# Antibody recognition of a Fusobacterium head decoration protein

The target is a head decoration protein from Fusobacterium, or possibly one domain of it.

Target sequence: MSNNVKFTNQEKQIFYGNYPLISEALVVKTAVKEGDVIGVDTSGNYGKYDEVTYTTPYAIAYEAGEVDKSCSCILTAYLMESFVLLPETADKKLKLKQELRKISLFLK

Starting antibody Fv, numbered sequentially along each chain: VH: EVQLVESGGGLVQPGGSLRLSCAASGFTVSFGRMHWVRQAPGKGLEWVASINVDRGRIYYADSVKGRFTISADTSKNTAYLQMNSLRAEDTAVYYCARTQSSEGLKYWGQGTLVTVSS VL: DIQMTQSPSSLSASVGDRVTITCRASQSIFFFLAWYQQKPGKAPKLLIYSATSLLSGVPSRFSGSRSGTDFTLTISSLQPEDFATYYCQQKLLFPRTFGQGTKVEIK

All structures and binding effects described here are computed predictions, not measurements.

## 1. H:R33Y, H:S102Y and L:F30L

H: and L: mark the antibody's heavy and light chains; unprefixed residues belong to the target. H:R33 forms a salt bridge with E34, H:S102 hydrogen-bonds to S70 and lies along S70–S72, and L:F30 rests on L21.

In this candidate, the predicted bond with the target is far weaker than in the parent, the best design so far, which therefore stays. The antibody shifts, H:Y33 replaces the salt bridge with a hydrogen bond, H:Y102 loses the bonds to S70, and L:L30 touches N3 and L21. Lost charge pairing and added bulk may both contribute.

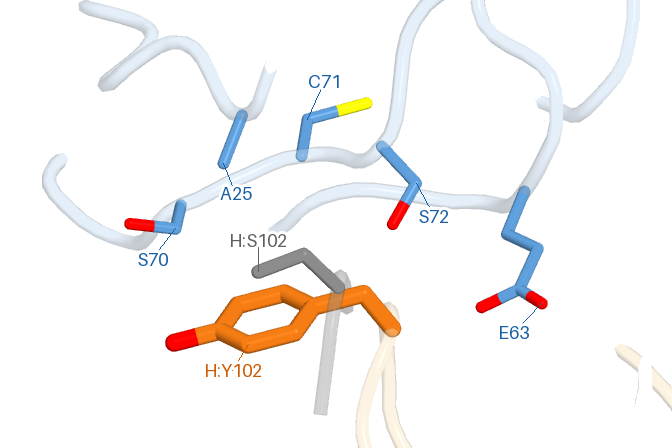
H:S102Y beside E63 and S70–S72, with the old side chain gray, the new one orange and target residues blue. Here and below, any dashes link polar atoms that lie close in one sampled model; the discussion ignores those that don't recur across predictions.

## 2. H:D54S, H:S102A, L:L92Y and L:L93R

H:D54 lies against K33, and H:S102 bonds to S70. Both leucines touch F15, and the L:L92 backbone bonds to Y62.

Judged against the parent, these mutations confer greatly diminished predicted binding and are dropped. No reliable binding arrangement emerges. Removing a hydroxyl or disturbing the nonpolar contact with F15 could be responsible, but the effects cannot be separated.

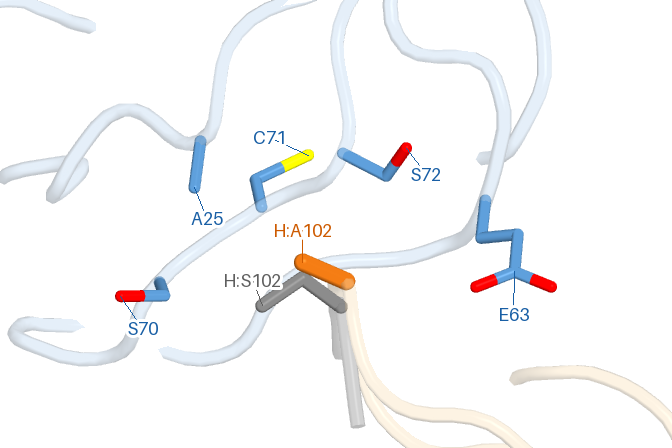
H:S102A with target residues A25, E63 and S70–S72.

## 3. H:N52K

H:N52, in CDR-H2, hydrogen-bonds to E34.

The predicted affinity conferred by H:N52K trails that of the parent, so asparagine stays. Lysine lies against E34 without forming a salt bridge, and the antibody shifts, pulling H:F31 from A64 and E66. The site probably suits a short, well-aimed amide better than a long cation, despite the complementary charge.

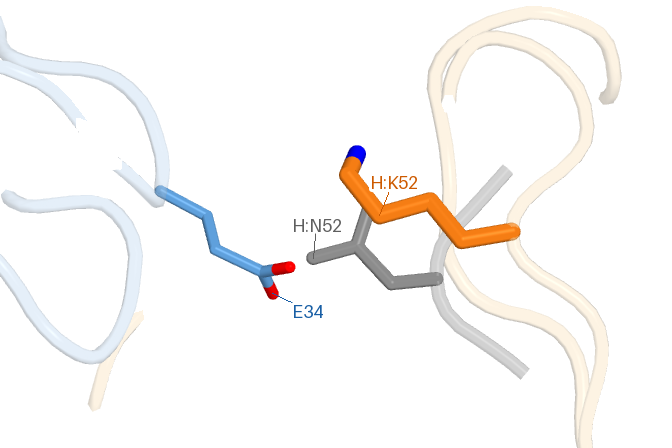
H:N52K beside target residue E34.

## 4. H:Q100A

H:Q100, in CDR-H3, lies against E66 and hydrogen-bonds to it.

Once H:Q100A is introduced, the modelled interaction strengthens, and this candidate becomes the parent. Alanine still touches E66 and now bonds to it backbone to backbone, while H:S101 loses its bond to that backbone. The smaller side chain may let the loop's main chain settle more closely against the target.

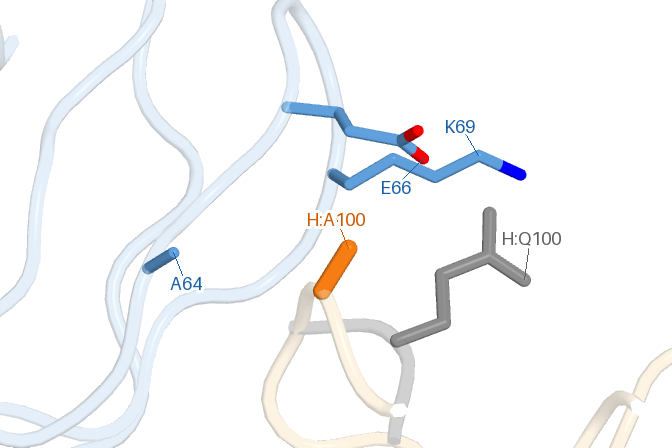
H:Q100A among target residues A64, E66 and K69.

## 5. H:R55K

H:R55, in CDR-H2, hydrogen-bonds to the backbones of E34, S82 and F83 and rests against E34 and L85.

Taken alone, H:R55K is predicted to bind far less tightly than the parent and is discarded. The complex has no dependable geometry. Charge alone seems insufficient: arginine's broad guanidinium can bridge backbone carbonyls in a way that lysine's amine cannot readily copy.

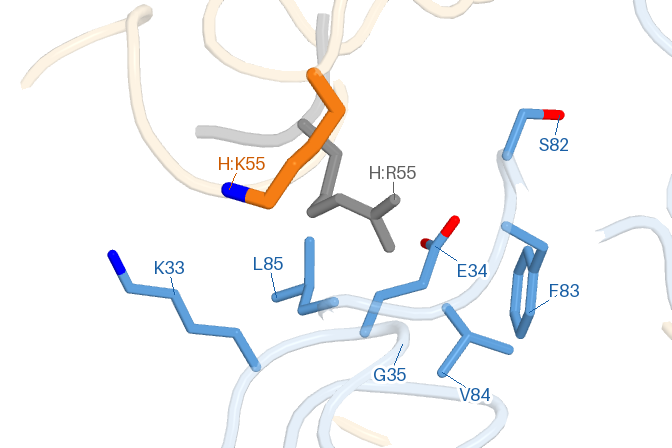
H:R55K with target residues K33–G35 and S82–L85.

## 6. H:N52L, H:Y59L, H:S101N and L:F30M

H:N52 bonds to E34, while H:Y59 rests on E11 and bonds to the K12 backbone. H:S101 grazes E63, A64, K69 and S70, and L:F30 touches L21.

In this candidate, the computed bond with the target is much weaker, and the parent stands. The leucines keep contact with E34 and E11 but lose the hydrogen bonds, a plausible cost on this charged surface. H:N101 remains peripheral, and L:M30 still touches L21.

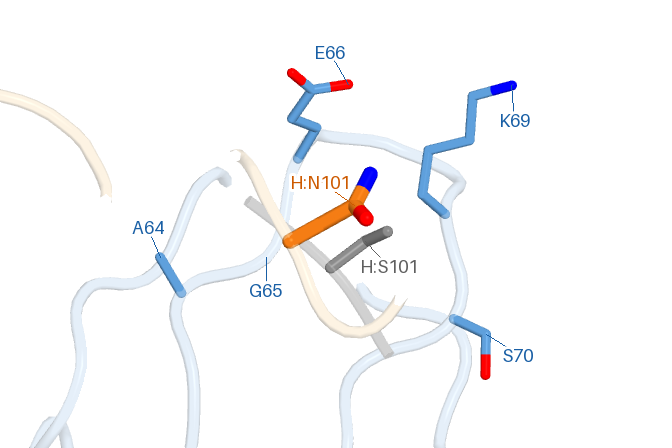
H:S101N near target residues A64–E66, K69 and S70.

## 7. L:L92I

L:L92, in CDR-L3, hydrogen-bonds to Y62 through its backbone.

Judged against the parent, L:L92I confers diminished predicted binding, so leucine remains. The bond to Y62 survives, and the contacts do not explain the loss. Isoleucine's branching near the backbone may suit this loop less well.

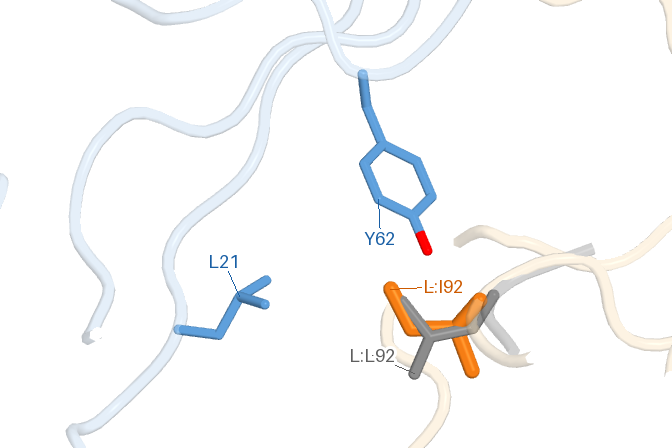
L:L92I beside target residues L21 and Y62.

## 8. H:R55N, H:R98H and H:S102N

H:R55 grips the backbone at E34, S82 and F83, H:R98 forms a salt bridge with E66, and H:S102 bonds to the side chain and backbone of S70.

The expected affinity of this candidate trails that of the parent, which is retained. H:N55 bonds only to E34, H:H98 makes no lasting contact, and H:N102 loses the backbone pairing with S70. Each loss could matter. The contacts leave unclear why the setback is milder than with H:R55K.

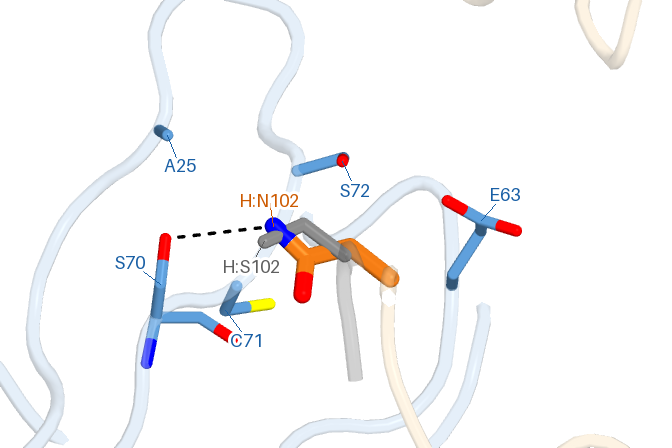
H:S102N with target residues A25, E63 and S70–S72.

## 9. L:F30W

L:F30, in CDR-L1, rests on L21.

Once L:F30W is introduced, the modelled interaction persists essentially unaltered, and the parent is kept. Tryptophan preserves the contact and adds a hydrogen bond to the L21 backbone. A larger ring is apparently tolerated, but a new bond need not bring a net gain.

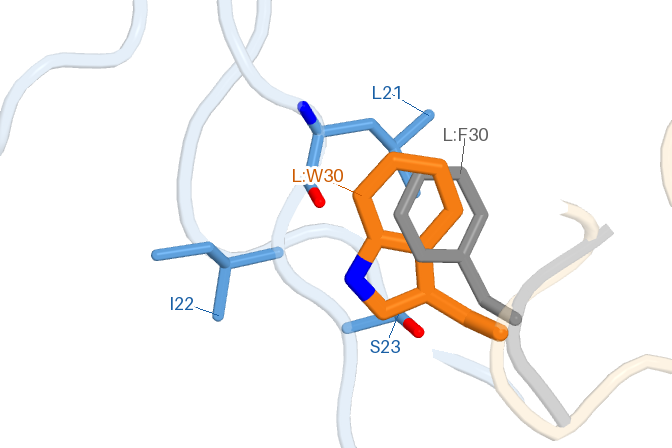
L:F30W beside target residues L21–S23.

## 10. H:R55Q, H:S101K and L:R96Y

H:R55 bonds to the backbone at E34, S82 and F83, H:S101 skims the surface around K69, and L:R96 forms a salt bridge with E63.

Taken together, these mutations are predicted to make binding far looser than in the parent and are rejected. No credible arrangement of the complex is found. Losing H:R55 is a likely contributor, given candidate 5, though removing a partner of E63 or placing lysine near K69 may also hurt.

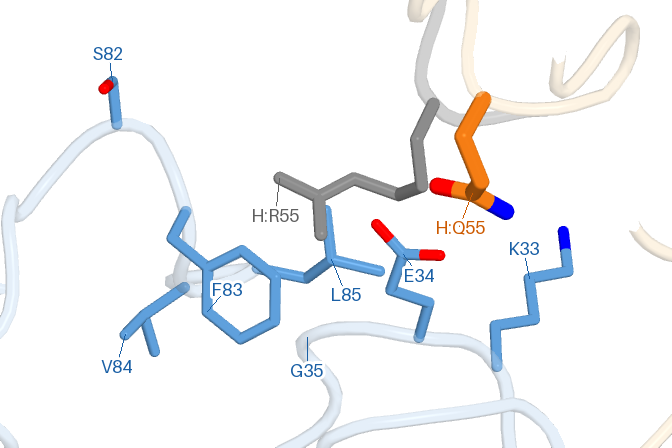
H:R55Q with target residues K33–G35 and S82–L85.

## 11. H:S102D, H:G104S and L:F30D

H:S102 bonds to S70 and lies along S70–S72, H:G104 has no stable target contact, and L:F30 rests on L21.

In this candidate, the predicted bond with the target is stronger, making it the new parent. H:D102 keeps the backbone pairing with S70 and extends its hydrogen bonding to S72. L:D30 bonds to the side chain and backbone of S23, while H:S104 stays clear of the target. Short carboxylates are good acceptors for serine hydroxyls and backbone amides, which may explain the gain, although this comparison isolates no single mutation.

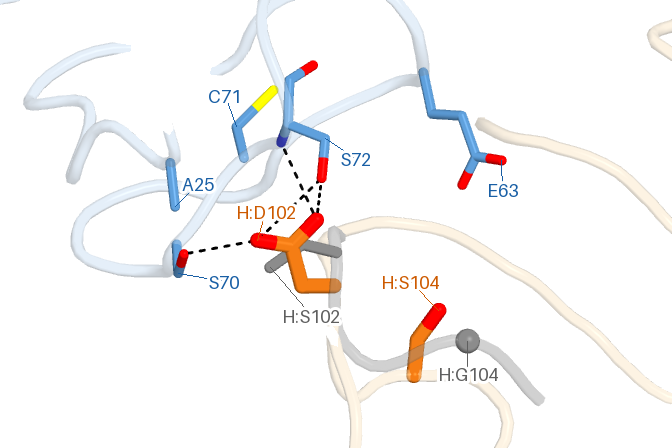
H:S102D and H:G104S with target residues A25, E63 and S70–S72.

## 12. H:S101L, L:F32G and L:L93Q

In the new parent, H:S101 bonds to the backbones of A64 and E66 and touches K69. L:F32 contacts S23, Y62, S72 and I74, and L:L93 rests on F15.

Judged against the parent, this set confers sharply diminished predicted binding and is abandoned. The antibody docks differently: H:L101 meets F15, N18 and L21, L:G32 loses contact, and L:Q93 only brushes F7 and Q10. Stripping nonpolar surface from the light chain while adding it to CDR-H3 may undermine the original orientation.

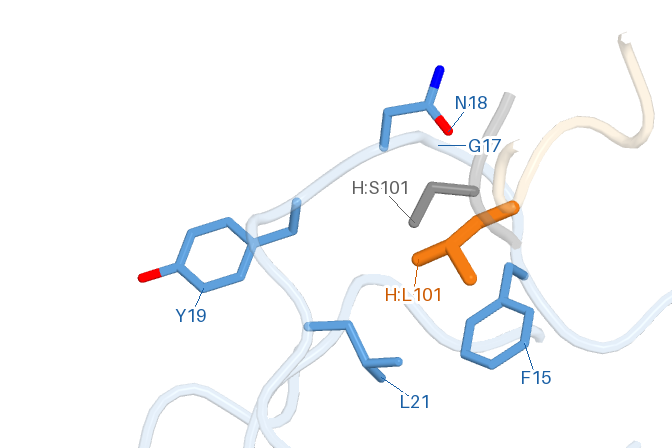
H:S101L near target residues F15, G17–Y19 and L21, with the parent superimposed on the new pose.

## 13. H:N52E, H:G56F, H:D102E and L:F31N

H:N52 bonds to E34, and H:D102 to S70 and S72. H:G56 and L:F31 only graze K12 and S23, respectively.

The computed affinity of this candidate trails far behind that of the parent, which stays. H:E52 puts a negative charge beside E34, and H:E102 loses S72 and the backbone pairing with S70. H:F56 reaches F7, L:N31 makes no lasting contact, and the H:R98–E66 salt bridge disappears. Repulsion and an overlong acid at H:102 are plausible causes.

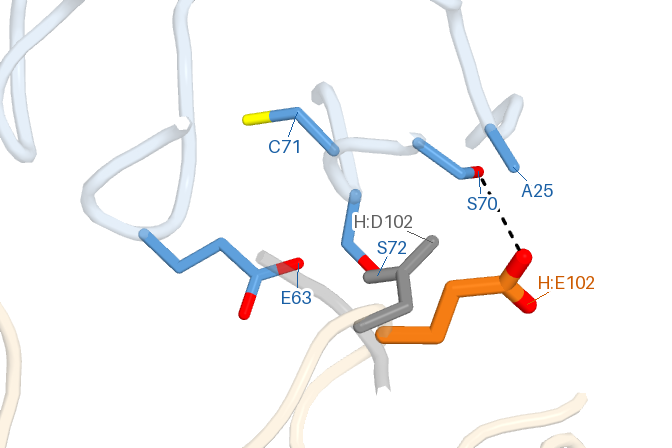
H:D102E with target residues A25, E63 and S70–S72.

## 14. H:T99S

H:T99, in CDR-H3, makes only glancing contact with E63.

Once H:T99S is introduced, the predicted interaction remains about the same, and the parent is unchanged. Serine has no persistent target contact, suggesting that threonine's methyl group contributes little.

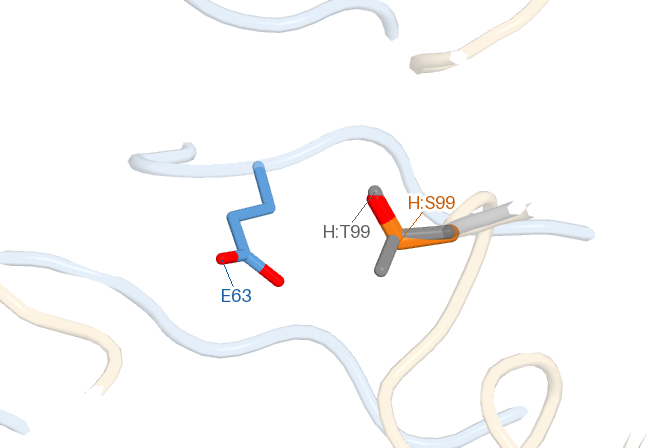
H:T99S near target residue E63.

## 15. L:D30F

L:D30 hydrogen-bonds to the side chain and backbone of S23; the mutation restores the starting residue.

Taken alone, L:D30F is expected to bind much less tightly than the parent, so aspartate stays. Phenylalanine returns to L21 but cannot replace the bonds to S23, and L:L92 loses contact with L21. This reversal isolates the value of L:D30 in this parent. Since tryptophan's bond to L21 brought no gain, the particular fit to S23 probably matters.

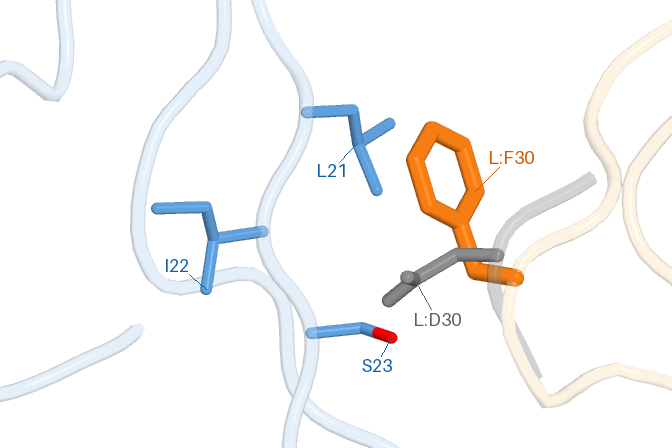
L:D30F beside target residues L21–S23.

## 16. H:T99S, H:L105S, L:F32L and L:S53N

H:T99 grazes E63, and L:F32 contacts S23, Y62, S72 and I74. Neither H:L105 nor L:S53, in CDR-L2, consistently touches the target.

In this candidate, the modelled bond with the target is stronger, and it becomes the parent. L:L32 keeps S23 and Y62, L:N53 brushes A25, H:S99 still grazes E63, and H:S105 makes no lasting contact. Elsewhere, H:R33 gains a salt bridge with E63, H:A100 pairs with the G65 backbone, and H:S101 bonds to E66. The gain may therefore be indirect, through better seating of the heavy chain. H:T99S was neutral alone, and the other mutations' shares are unresolved.

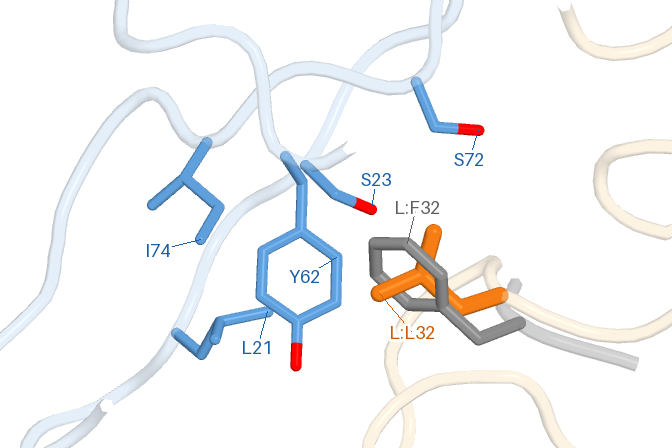
L:F32L among target residues L21, S23, Y62, S72 and I74.

## 17. L:Y49S

The framework residue L:Y49 rests against S70.

Judged against the parent, L:Y49S confers no appreciable change in predicted binding and is not adopted. Serine loses the contact, and CDR-H3 trades bonds to the G65 and S72 backbones for new ones to E66. These changes may offset one another, leaving the ring dispensable.

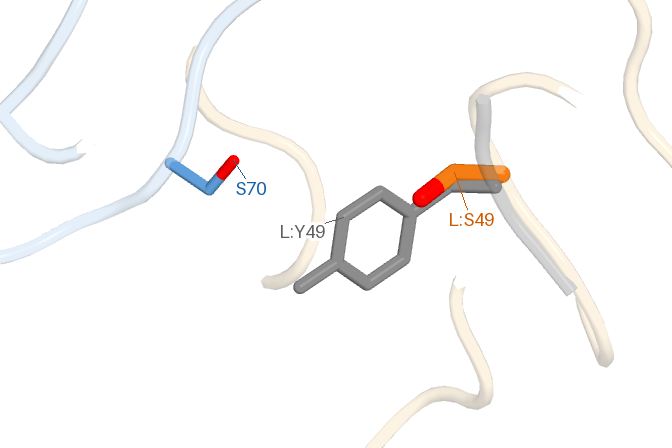
L:Y49S near target residue S70.

## 18. H:S99K

H:S99 lies at the edge of contact with E63.

The predicted affinity conferred by H:S99K roughly equals that of the parent, which is retained. Lysine forms a salt bridge with E63, but H:R33 loses its own, and H:R57 loses its bond to the K12 backbone. The new charge pair seems to replace an existing one rather than add to it.

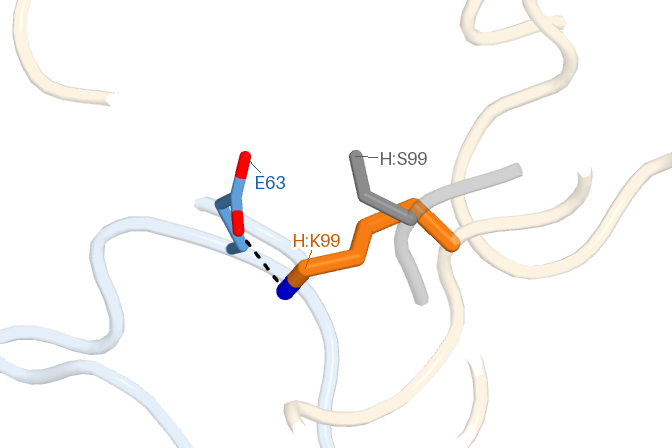
H:S99K beside target residue E63.

## What the target asks of a binder

Candidate 16 is the best overall, with a confidently modelled interface and far better predicted binding than the start. It carries H:T99S, H:Q100A, H:S102D, H:G104S, H:L105S, L:F30D, L:F32L and L:S53N.

Final sequence: VH: EVQLVESGGGLVQPGGSLRLSCAASGFTVSFGRMHWVRQAPGKGLEWVASINVDRGRIYYADSVKGRFTISADTSKNTAYLQMNSLRAEDTAVYYCARSASDESSKYWGQGTLVTVSS VL: DIQMTQSPSSLSASVGDRVTITCRASQSIDFLLAWYQQKPGKAPKLLIYSATNLLSGVPSRFSGSRSGTDFTLTISSLQPEDFATYYCQQKLLFPRTFGQGTKVEIK

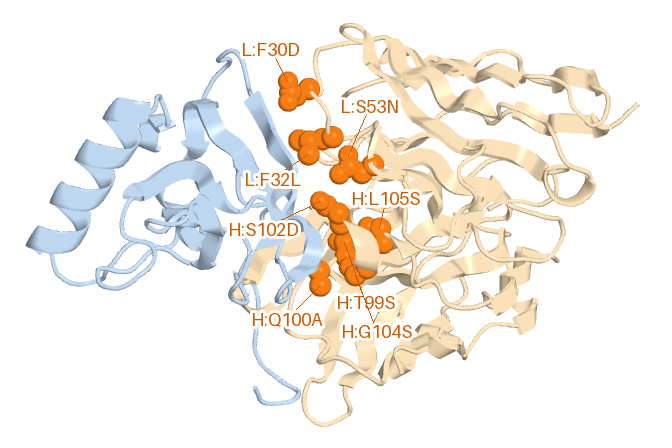
The final complex, with the target pale blue, the antibody pale orange and side chains that differ from the start as orange spheres.

The predictions favor arginine at H:55 to grip the backbone at E34, S82 and F83, and asparagine at H:52 to bond to E34. The target's glutamates are met by H:R33 (E34 and E63), L:R96 (E63), H:R98 (E66) and H:K65 (E11), while H:R57 and H:Y59 hold the K12 backbone. None of these latter residues is tested alone.

The serine-bearing strands appear to prefer short acceptors: aspartate at L:30 for S23 and, with less direct evidence, at H:102 for S70 and S72. Alanine at H:100 suits backbone pairing around G65 and E66. Leucines at L:32, L:92 and L:93 cover the largely nonpolar patch of F15, L21 and Y62, while H:99 and L:49 tolerate change.

The predictions argue against lysine at H:52 or H:55, isoleucine at L:92 and phenylalanine at L:30. On evidence from combined mutations only, they also discourage an acid facing E34, bulk at H:102, and loss of the arginines that pair with the target's glutamates.